# Side-chain replacements in a minibinder against a DUF3305 protein

Target, a DUF3305 domain-containing protein from Pseudomonadota: MEESSVTLAVIMERMRLANKWADHRWEAIGVVPQPDDAAPGEARVVVDERDRTHWLFPGFALRLRADEAEDYLLNVTAAEPRVFVVWRMDGELARPAWVTASYGSAARTLDAGEHVDGAPMPATLREWVEAFARAHYRPPEKKGRFAATRHA

Starting binder, 72 residues: MSRRERRRREREEFERLAAEFERGMSRYAREAAERPGDVRVRAGGREYTWEEAIEVYIELLRTLRELRRRER

The binder laid two helices against a site made mostly of strands and loops. Helix 1 covered the target's nonpolar I11, I29, V32 and L56 and reached its charged E13, E27, R44 and E49. Helix 2 followed the target from V32 through P33, Q34 and P35 to D37.

All structures and outcomes here were predicted by computer, and binding was never measured. Each round altered the incumbent, the best design up to that point, and was compared with it.

## 1. A29→G

Binder A29, in helix 1, only grazed target I29, G30 and P120. Replacing it with glycine gave a far poorer predicted binder, with no reliable placement on the target. Since so little contact was at stake, the likely cost was glycine's flexibility, which tends to destabilize a helix.

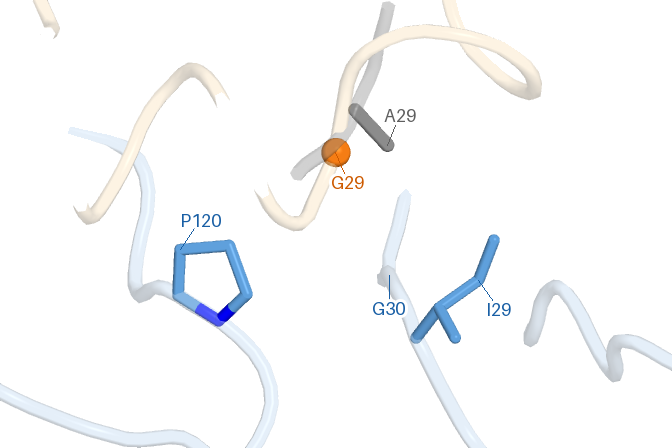
A29→G near target I29, G30 and P120, with the old side chain gray, the new one orange and target residues blue. Each close-up shows one of several predicted models, with close polar atoms joined by dashes; only those that persist from model to model count as bonds in the text.

## 2. E22→Y and L61→V

In helix 1, binder E22 formed a salt bridge with target R44 and rested on L56. In helix 2, binder L61 lay against target Q34 and P35. The predicted effect was strongly negative, and the complex could not be modelled with confidence. Tyrosine lacks the charge to pair with R44, while valine is shorter than leucine and less suited to helices. Either could have been responsible.

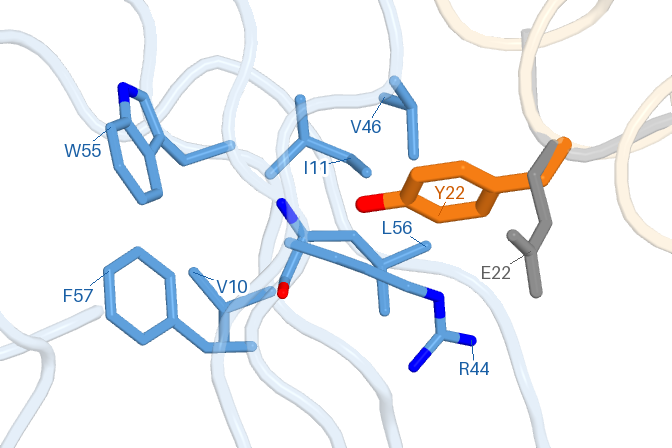
E22→Y overlaid on the incumbent's pose, with target residues including R44, V46 and L56.

## 3. R30→Y and Y57→M

Binder R30, in helix 1, paired with target E13 and E27 and leaned on I29, while binder Y57, in helix 2, covered target V32. The variant was a much poorer predicted binder and had no dependable pose. A rigid ring may have fitted badly beside the target's glutamates, or methionine may have covered V32 less well.

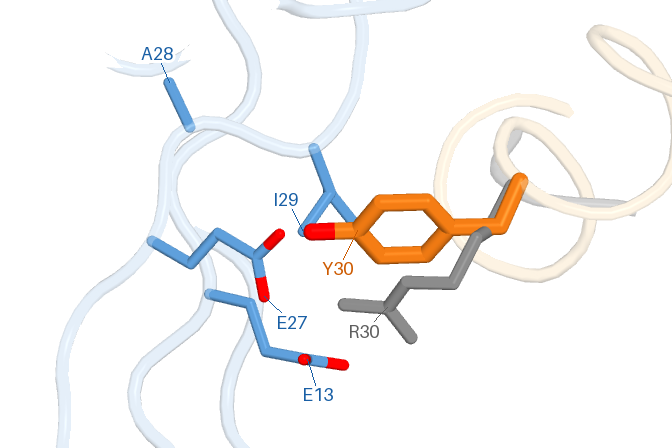
R30→Y overlaid on the incumbent's pose, beside target E13, E27 and I29.

## 4. E22→D and R65→K

These replacements kept the charges of two salt bridges, binder E22 to target R44 and binder R65, late in helix 2, to target D37. The predicted effect was large and negative, leaving the binding mode uncertain. Charge alone was evidently not enough: aspartate has less reach than glutamate, and lysine lacks arginine's broad hydrogen-bonding head.

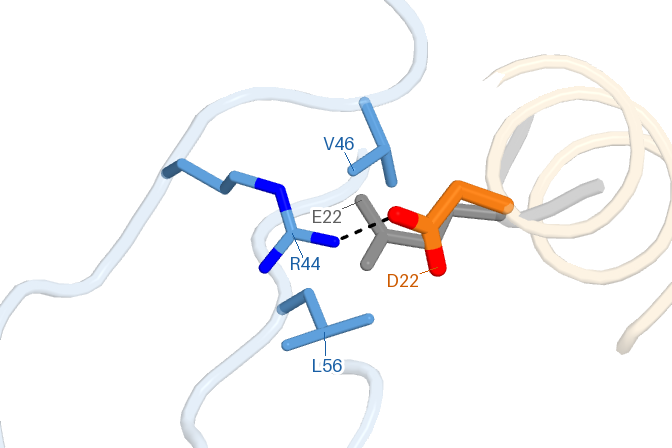
E22→D with target R44, V46 and L56.

## 5. R30→G

This replacement removed the binder side chain that bridged to target E13 and E27 and touched I29. It produced a far poorer predicted binder with no trustworthy pose. Glycine both left the acidic patch without a polar partner and probably loosened helix 1, so the result did not show that arginine itself was required.

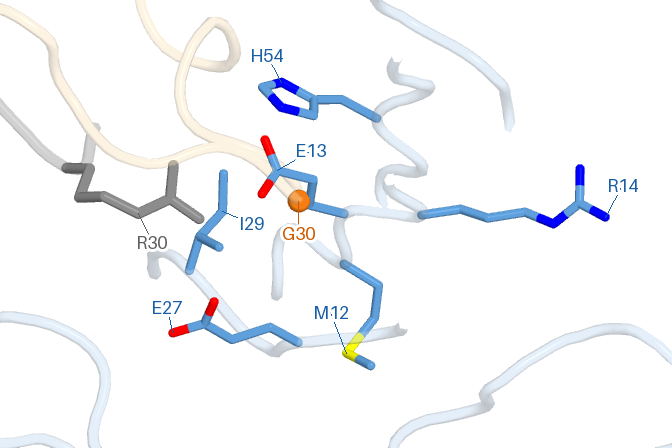
R30→G overlaid on the incumbent's pose, near target E13, E27 and I29.

## 6. E22→W and R27→N

Both positions were in helix 1. Binder E22 paired with target R44, and binder R27 paired with target E49 while sitting close to the like-charged R52. The predicted effect was sharply negative, and no convincing complex emerged. Neither new residue could form a salt bridge, though tryptophan's bulk or asparagine's weak helix preference could also have mattered.

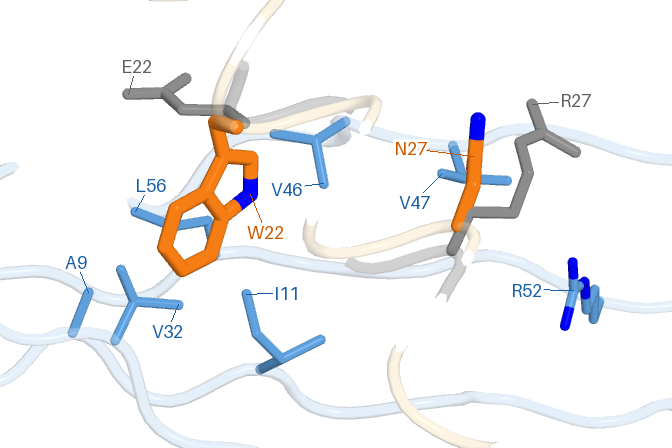
E22→W and R27→N overlaid on the incumbent's pose, with target residues including V46, V47, R52 and L56.

## 7. W50→F

Binder W50, in helix 2, had no consistent contact with the target. Phenylalanine there made a far better predicted binder, which became the incumbent.

F50 had no consistent contact either, but packing appeared elsewhere: binder A29 on target I29, binder E51 on target A123, and binder I58 on target P35. The benefit was probably indirect, perhaps because the smaller ring let the helices settle more snugly against the site.

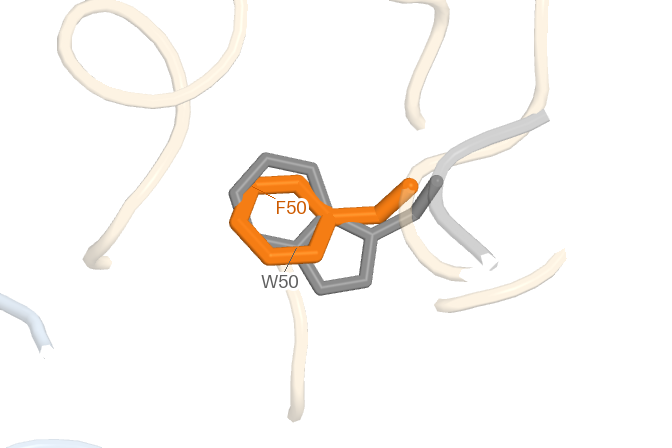
W50→F, with no target residue near enough to be drawn.

## 8. E51→N

Binder E51, in helix 2, rested on target A123 and hydrogen-bonded to its backbone. The predicted effect of asparagine was strongly negative, and N51 kept no lasting contact with the target. A123 lies at the start of a target helix, where exposed backbone NH groups and the helix dipole favor a negative charge. A neutral amide probably suited that spot less well.

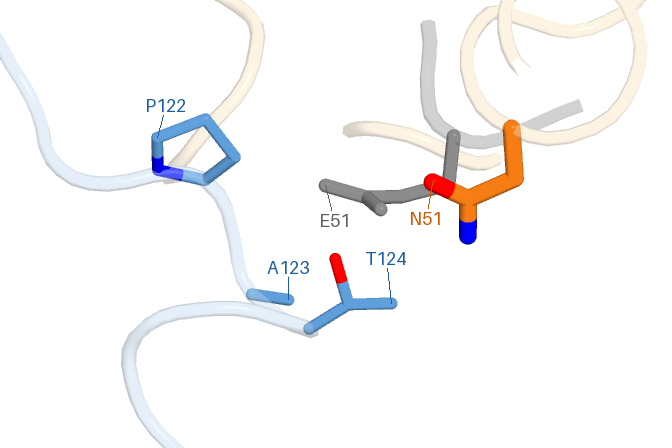
E51→N beside target P122, A123 and T124.

## 9. S26→A and I58→N

Binder S26, in helix 1, touched target I11 and hydrogen-bonded to H54. Binder I58, in helix 2, lay on target P33 and P35. The pair yielded a better predicted binder and was carried forward.

A26 gave up the hydrogen bonding but packed against I11 and H54. N58 bonded to the backbone of P33 and lay along Q34 and P35. An unfavorable approach of binder E34 to target E80 also disappeared. Alanine's helix preference and asparagine's fit to an exposed backbone could each have helped, and the round did not separate them.

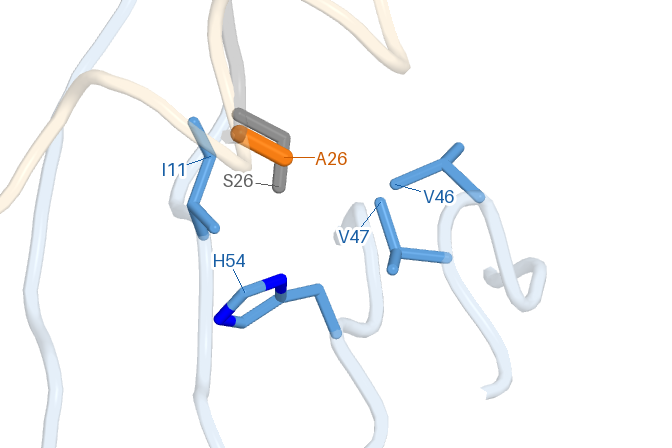
S26→A among target I11, V46, V47 and H54.

## 10. R27→L and E51→D

In the incumbent, binder R27 lay on target V47 and paired with E49. Binder E51 touched target P122 and A123 and bonded to the A123 backbone. The predicted effect was roughly neutral, so the incumbent stayed.

L27 kept the V47 contact without the salt bridge, and D51 kept the backbone bond with less packing. Unless the two changes offset each other, the E49 bridge was dispensable and a shorter acid was adequate at 51.

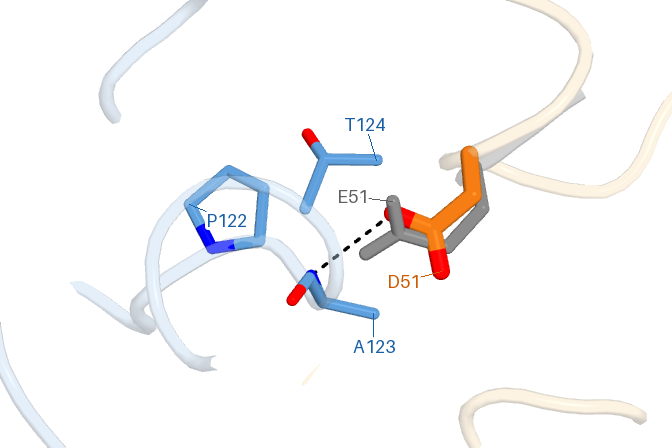
E51→D next to target P122, A123 and T124.

## 11. E22→S and A26→L

Binder E22 paired with target R44 and now touched V46 as well as L56, while binder A26 sat against target I11 and H54. This was a much poorer predicted binder, whose position on the target was unresolved. Serine could not replace the salt bridge, and leucine may have been too large for a space that had accepted serine and alanine.

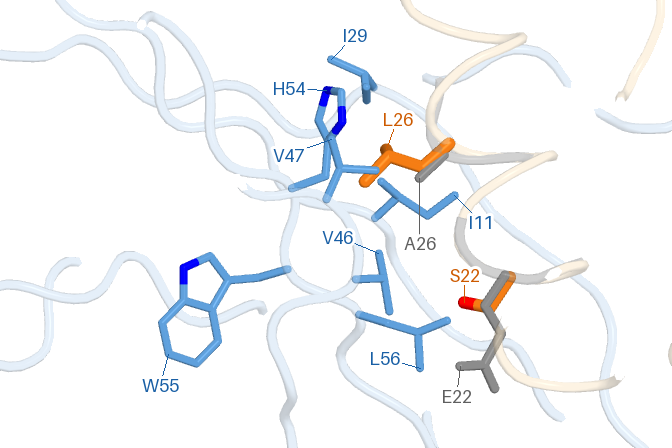
A26→L and E22→S overlaid on the incumbent's pose, with target residues including I11, V46, H54 and L56.

## 12. R27→Y and R62→D

Binder R27 contacted target V47 and E49, and binder R62, in helix 2, rested on target P35. Together the replacements had a large negative predicted effect.

Y27 packed against V47, E49 and R52 without a salt bridge. D62 lost the P35 contact and brought a negative charge near target D37. Because leucine at 27 had been tolerated without the bridge, this repulsion was the likelier cause, though it was not tested alone.

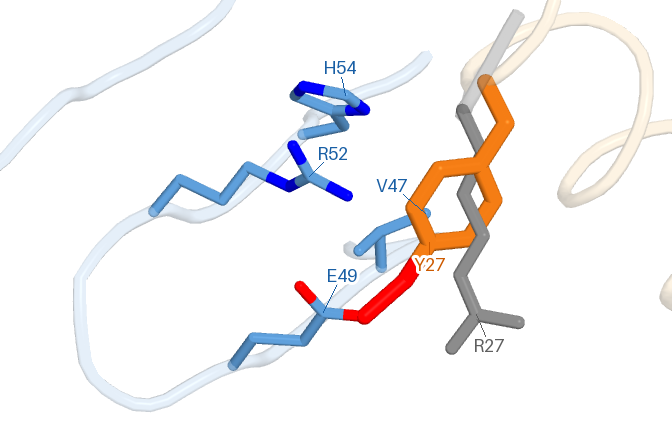
R27→Y with target V47, E49, R52 and H54.

## 13. R23→E and E51→D

Binder R23, in helix 1, only brushed target V46 and V47, whereas binder E51 engaged target P122 and A123. Predicted binding was essentially unchanged, and neither replacement was kept.

E23 remained just as peripheral, and D51 made only glancing contact with P122 and A123. Set beside the asparagine of round 8, this suggested that the charge at 51 mattered more than one particular hydrogen bond.

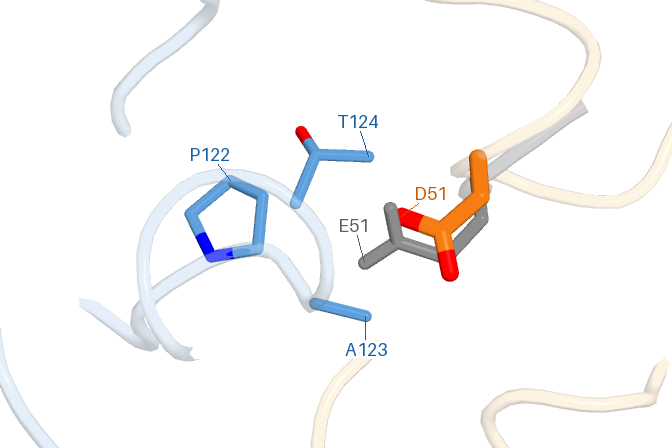
E51→D near target P122, A123 and T124.

## 14. E22→R and L61→P

The replacements reversed the charge of binder E22, the partner of target R44, and put proline in place of binder L61, which lay on target Q34 and P35. The outcome was a far poorer predicted binder that could not be placed reliably. Arginine would be expected to repel R44, and proline to disrupt helix 2. Either might have sufficed.

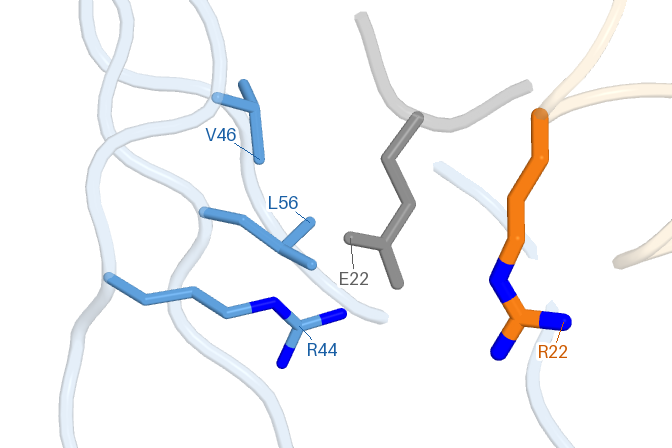
E22→R with target R44, V46 and L56.

## 15. A19→F and R30→S

Binder A19, in helix 1, made no regular target contact. Binder R30 paired with target E13 and E27 and touched I29, but also lay near the positive R52. The predicted effect was positive, and the variant took over as the incumbent.

F19 reached target V46, and S30 hydrogen-bonded to E13 and R52. Binder R23 gained packing on V46 and binder F50 on target P122, while binder A33 lost contact with target P120. The ring may have extended the nonpolar interface, and serine may have suited the mixed charges by bonding to both, which glycine could not do. Neither replacement was tested separately.

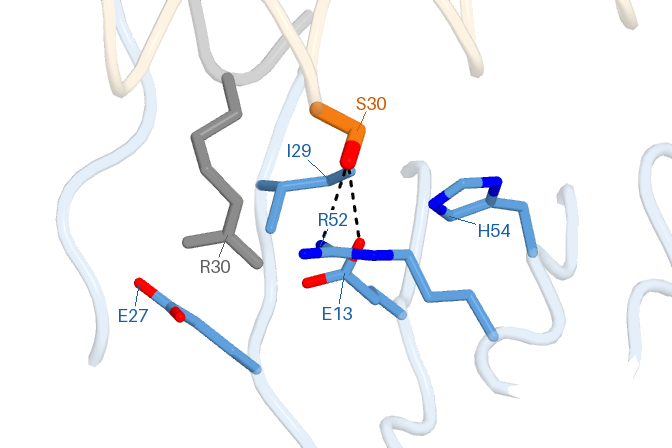
R30→S among target E13, E27, I29, R52 and H54.

## 16. E22→N and Y57→L

Binder E22 still paired with target R44 and touched L56, and binder Y57 covered target V32. The predicted effect was heavily negative, with no well-supported pose. Loss of the charge at 22, loss of the broad ring at 57, or both could explain it.

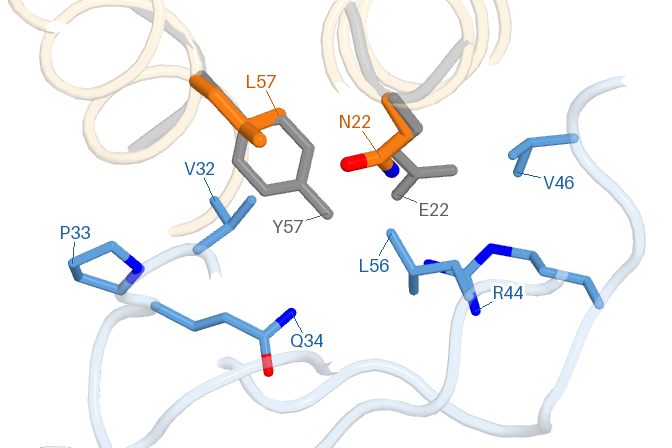
E22→N and Y57→L overlaid on the incumbent's pose, with target residues including V32, P33, R44 and L56.

## 17. A26→G and E51→H

Binder A26 fitted against target I11 and H54, and binder E51 met the target at P122 and A123. Changing both made a much poorer predicted binder with an uncertain binding mode. Glycine removed a packing methyl group and probably weakened helix 1, while histidine lacked the negative charge that seemed useful at 51.

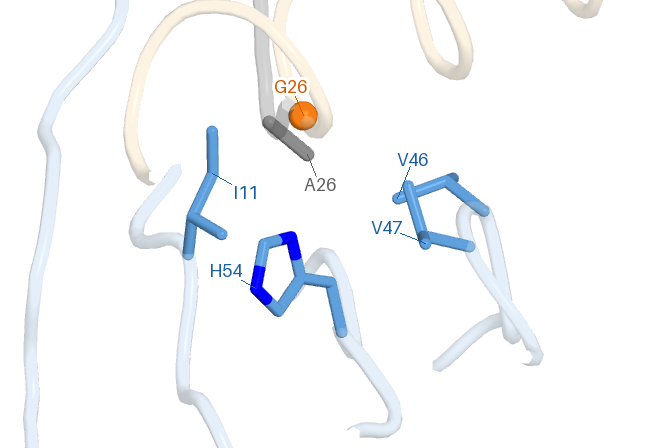
A26→G near target I11, V46, V47 and H54.

## 18. E22→D and A26→G

Both replacements shortened side chains on one face of helix 1, where binder E22 met target R44 and L56 and binder A26 met target I11 and H54. The predicted effect was strongly negative, and no pose was credible. Aspartate and glycine both form helices less readily than the residues they replaced, so lost structure may have compounded lost reach.

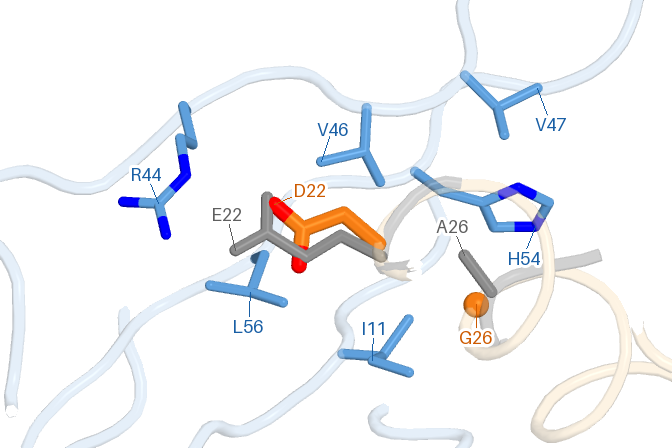
E22→D and A26→G overlaid on the incumbent's pose, with target residues including I11, R44, H54 and L56.

## 19. M25→A and I54→V

Binder M25, in helix 1, packed against target V32, and binder I54, in helix 2, against target P33 and P122. The trimmed variant was a far poorer predicted binder.

A25 scarcely reached V32, and V54 kept only P33. Binder S30 also lost its bond to target E13, and binder E51 its bond and packing with target A123. These side chains had probably seated the two helices, so that shrinking them disturbed contacts farther away.

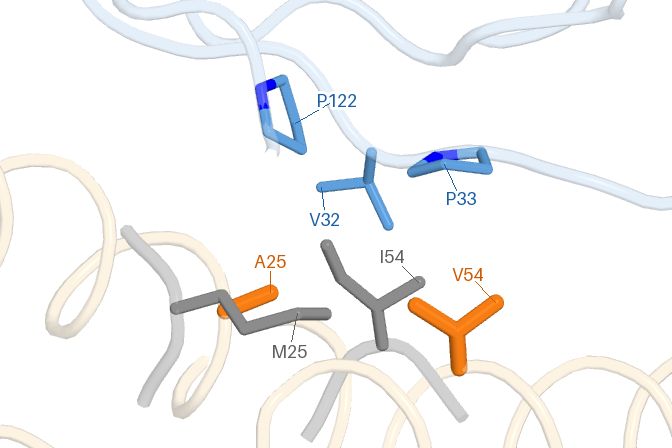
I54→V and M25→A with target V32, P33 and P122.

## The final design

The best design came from round 15 and carried A19→F, S26→A, R30→S, W50→F and I58→N. It was a far better predicted binder than the start, and its interface was modelled with confidence.

Final sequence: MSRRERRRREREEFERLAFEFERGMARYASEAAERPGDVRVRAGGREYTFEEAIEVYNELLRTLRELRRRER

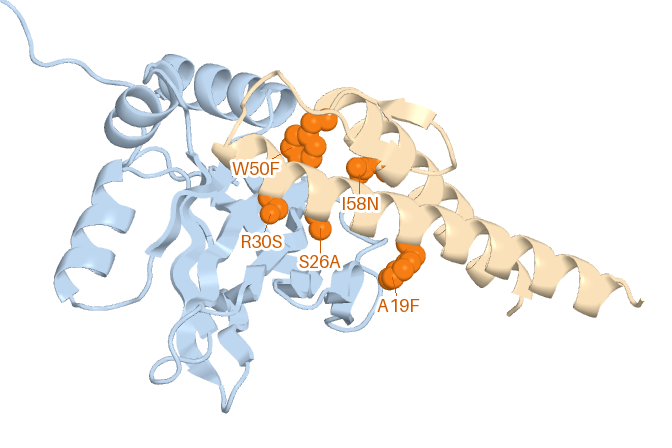
The whole final complex, with the target pale blue, the binder pale orange and the side chains that differ from the start as orange spheres.

## What the target wants from a binder

The predictions favored a well-filled nonpolar center, with binder M25, F50, I54 and Y57 around target V32, P33 and P122, and binder L61 on target Q34 and P35. At binder position 50, phenylalanine was much preferred to tryptophan. Along helix 1 they favored small residues, alanine at 26 against target I11 and H54 and at 29 against target I29, in a design that also had F19 on target V46.

Around that center, the predictions favored polar side chains matched to their surroundings: an acid at binder position 51 near the target helix beginning at A123, serine at 30 between target E13 and R52, and asparagine at 58 on the target P33 backbone. They also favored keeping binder E22 opposite target R44 and binder R65 opposite target D37. Binder positions 23 and 27 appeared more forgiving.

The changes to avoid were glycine or proline within the binder's helices, bulk at 26, smaller side chains in the center, an uncharged residue at 51 and an acid at 62 near target D37. Every variant lacking E22 fared far worse, but each carried a second replacement. Only the preferences at 29, 50 and 51 and the rejection of glycine at 30 rested on single replacements, so the rest remained more tentative.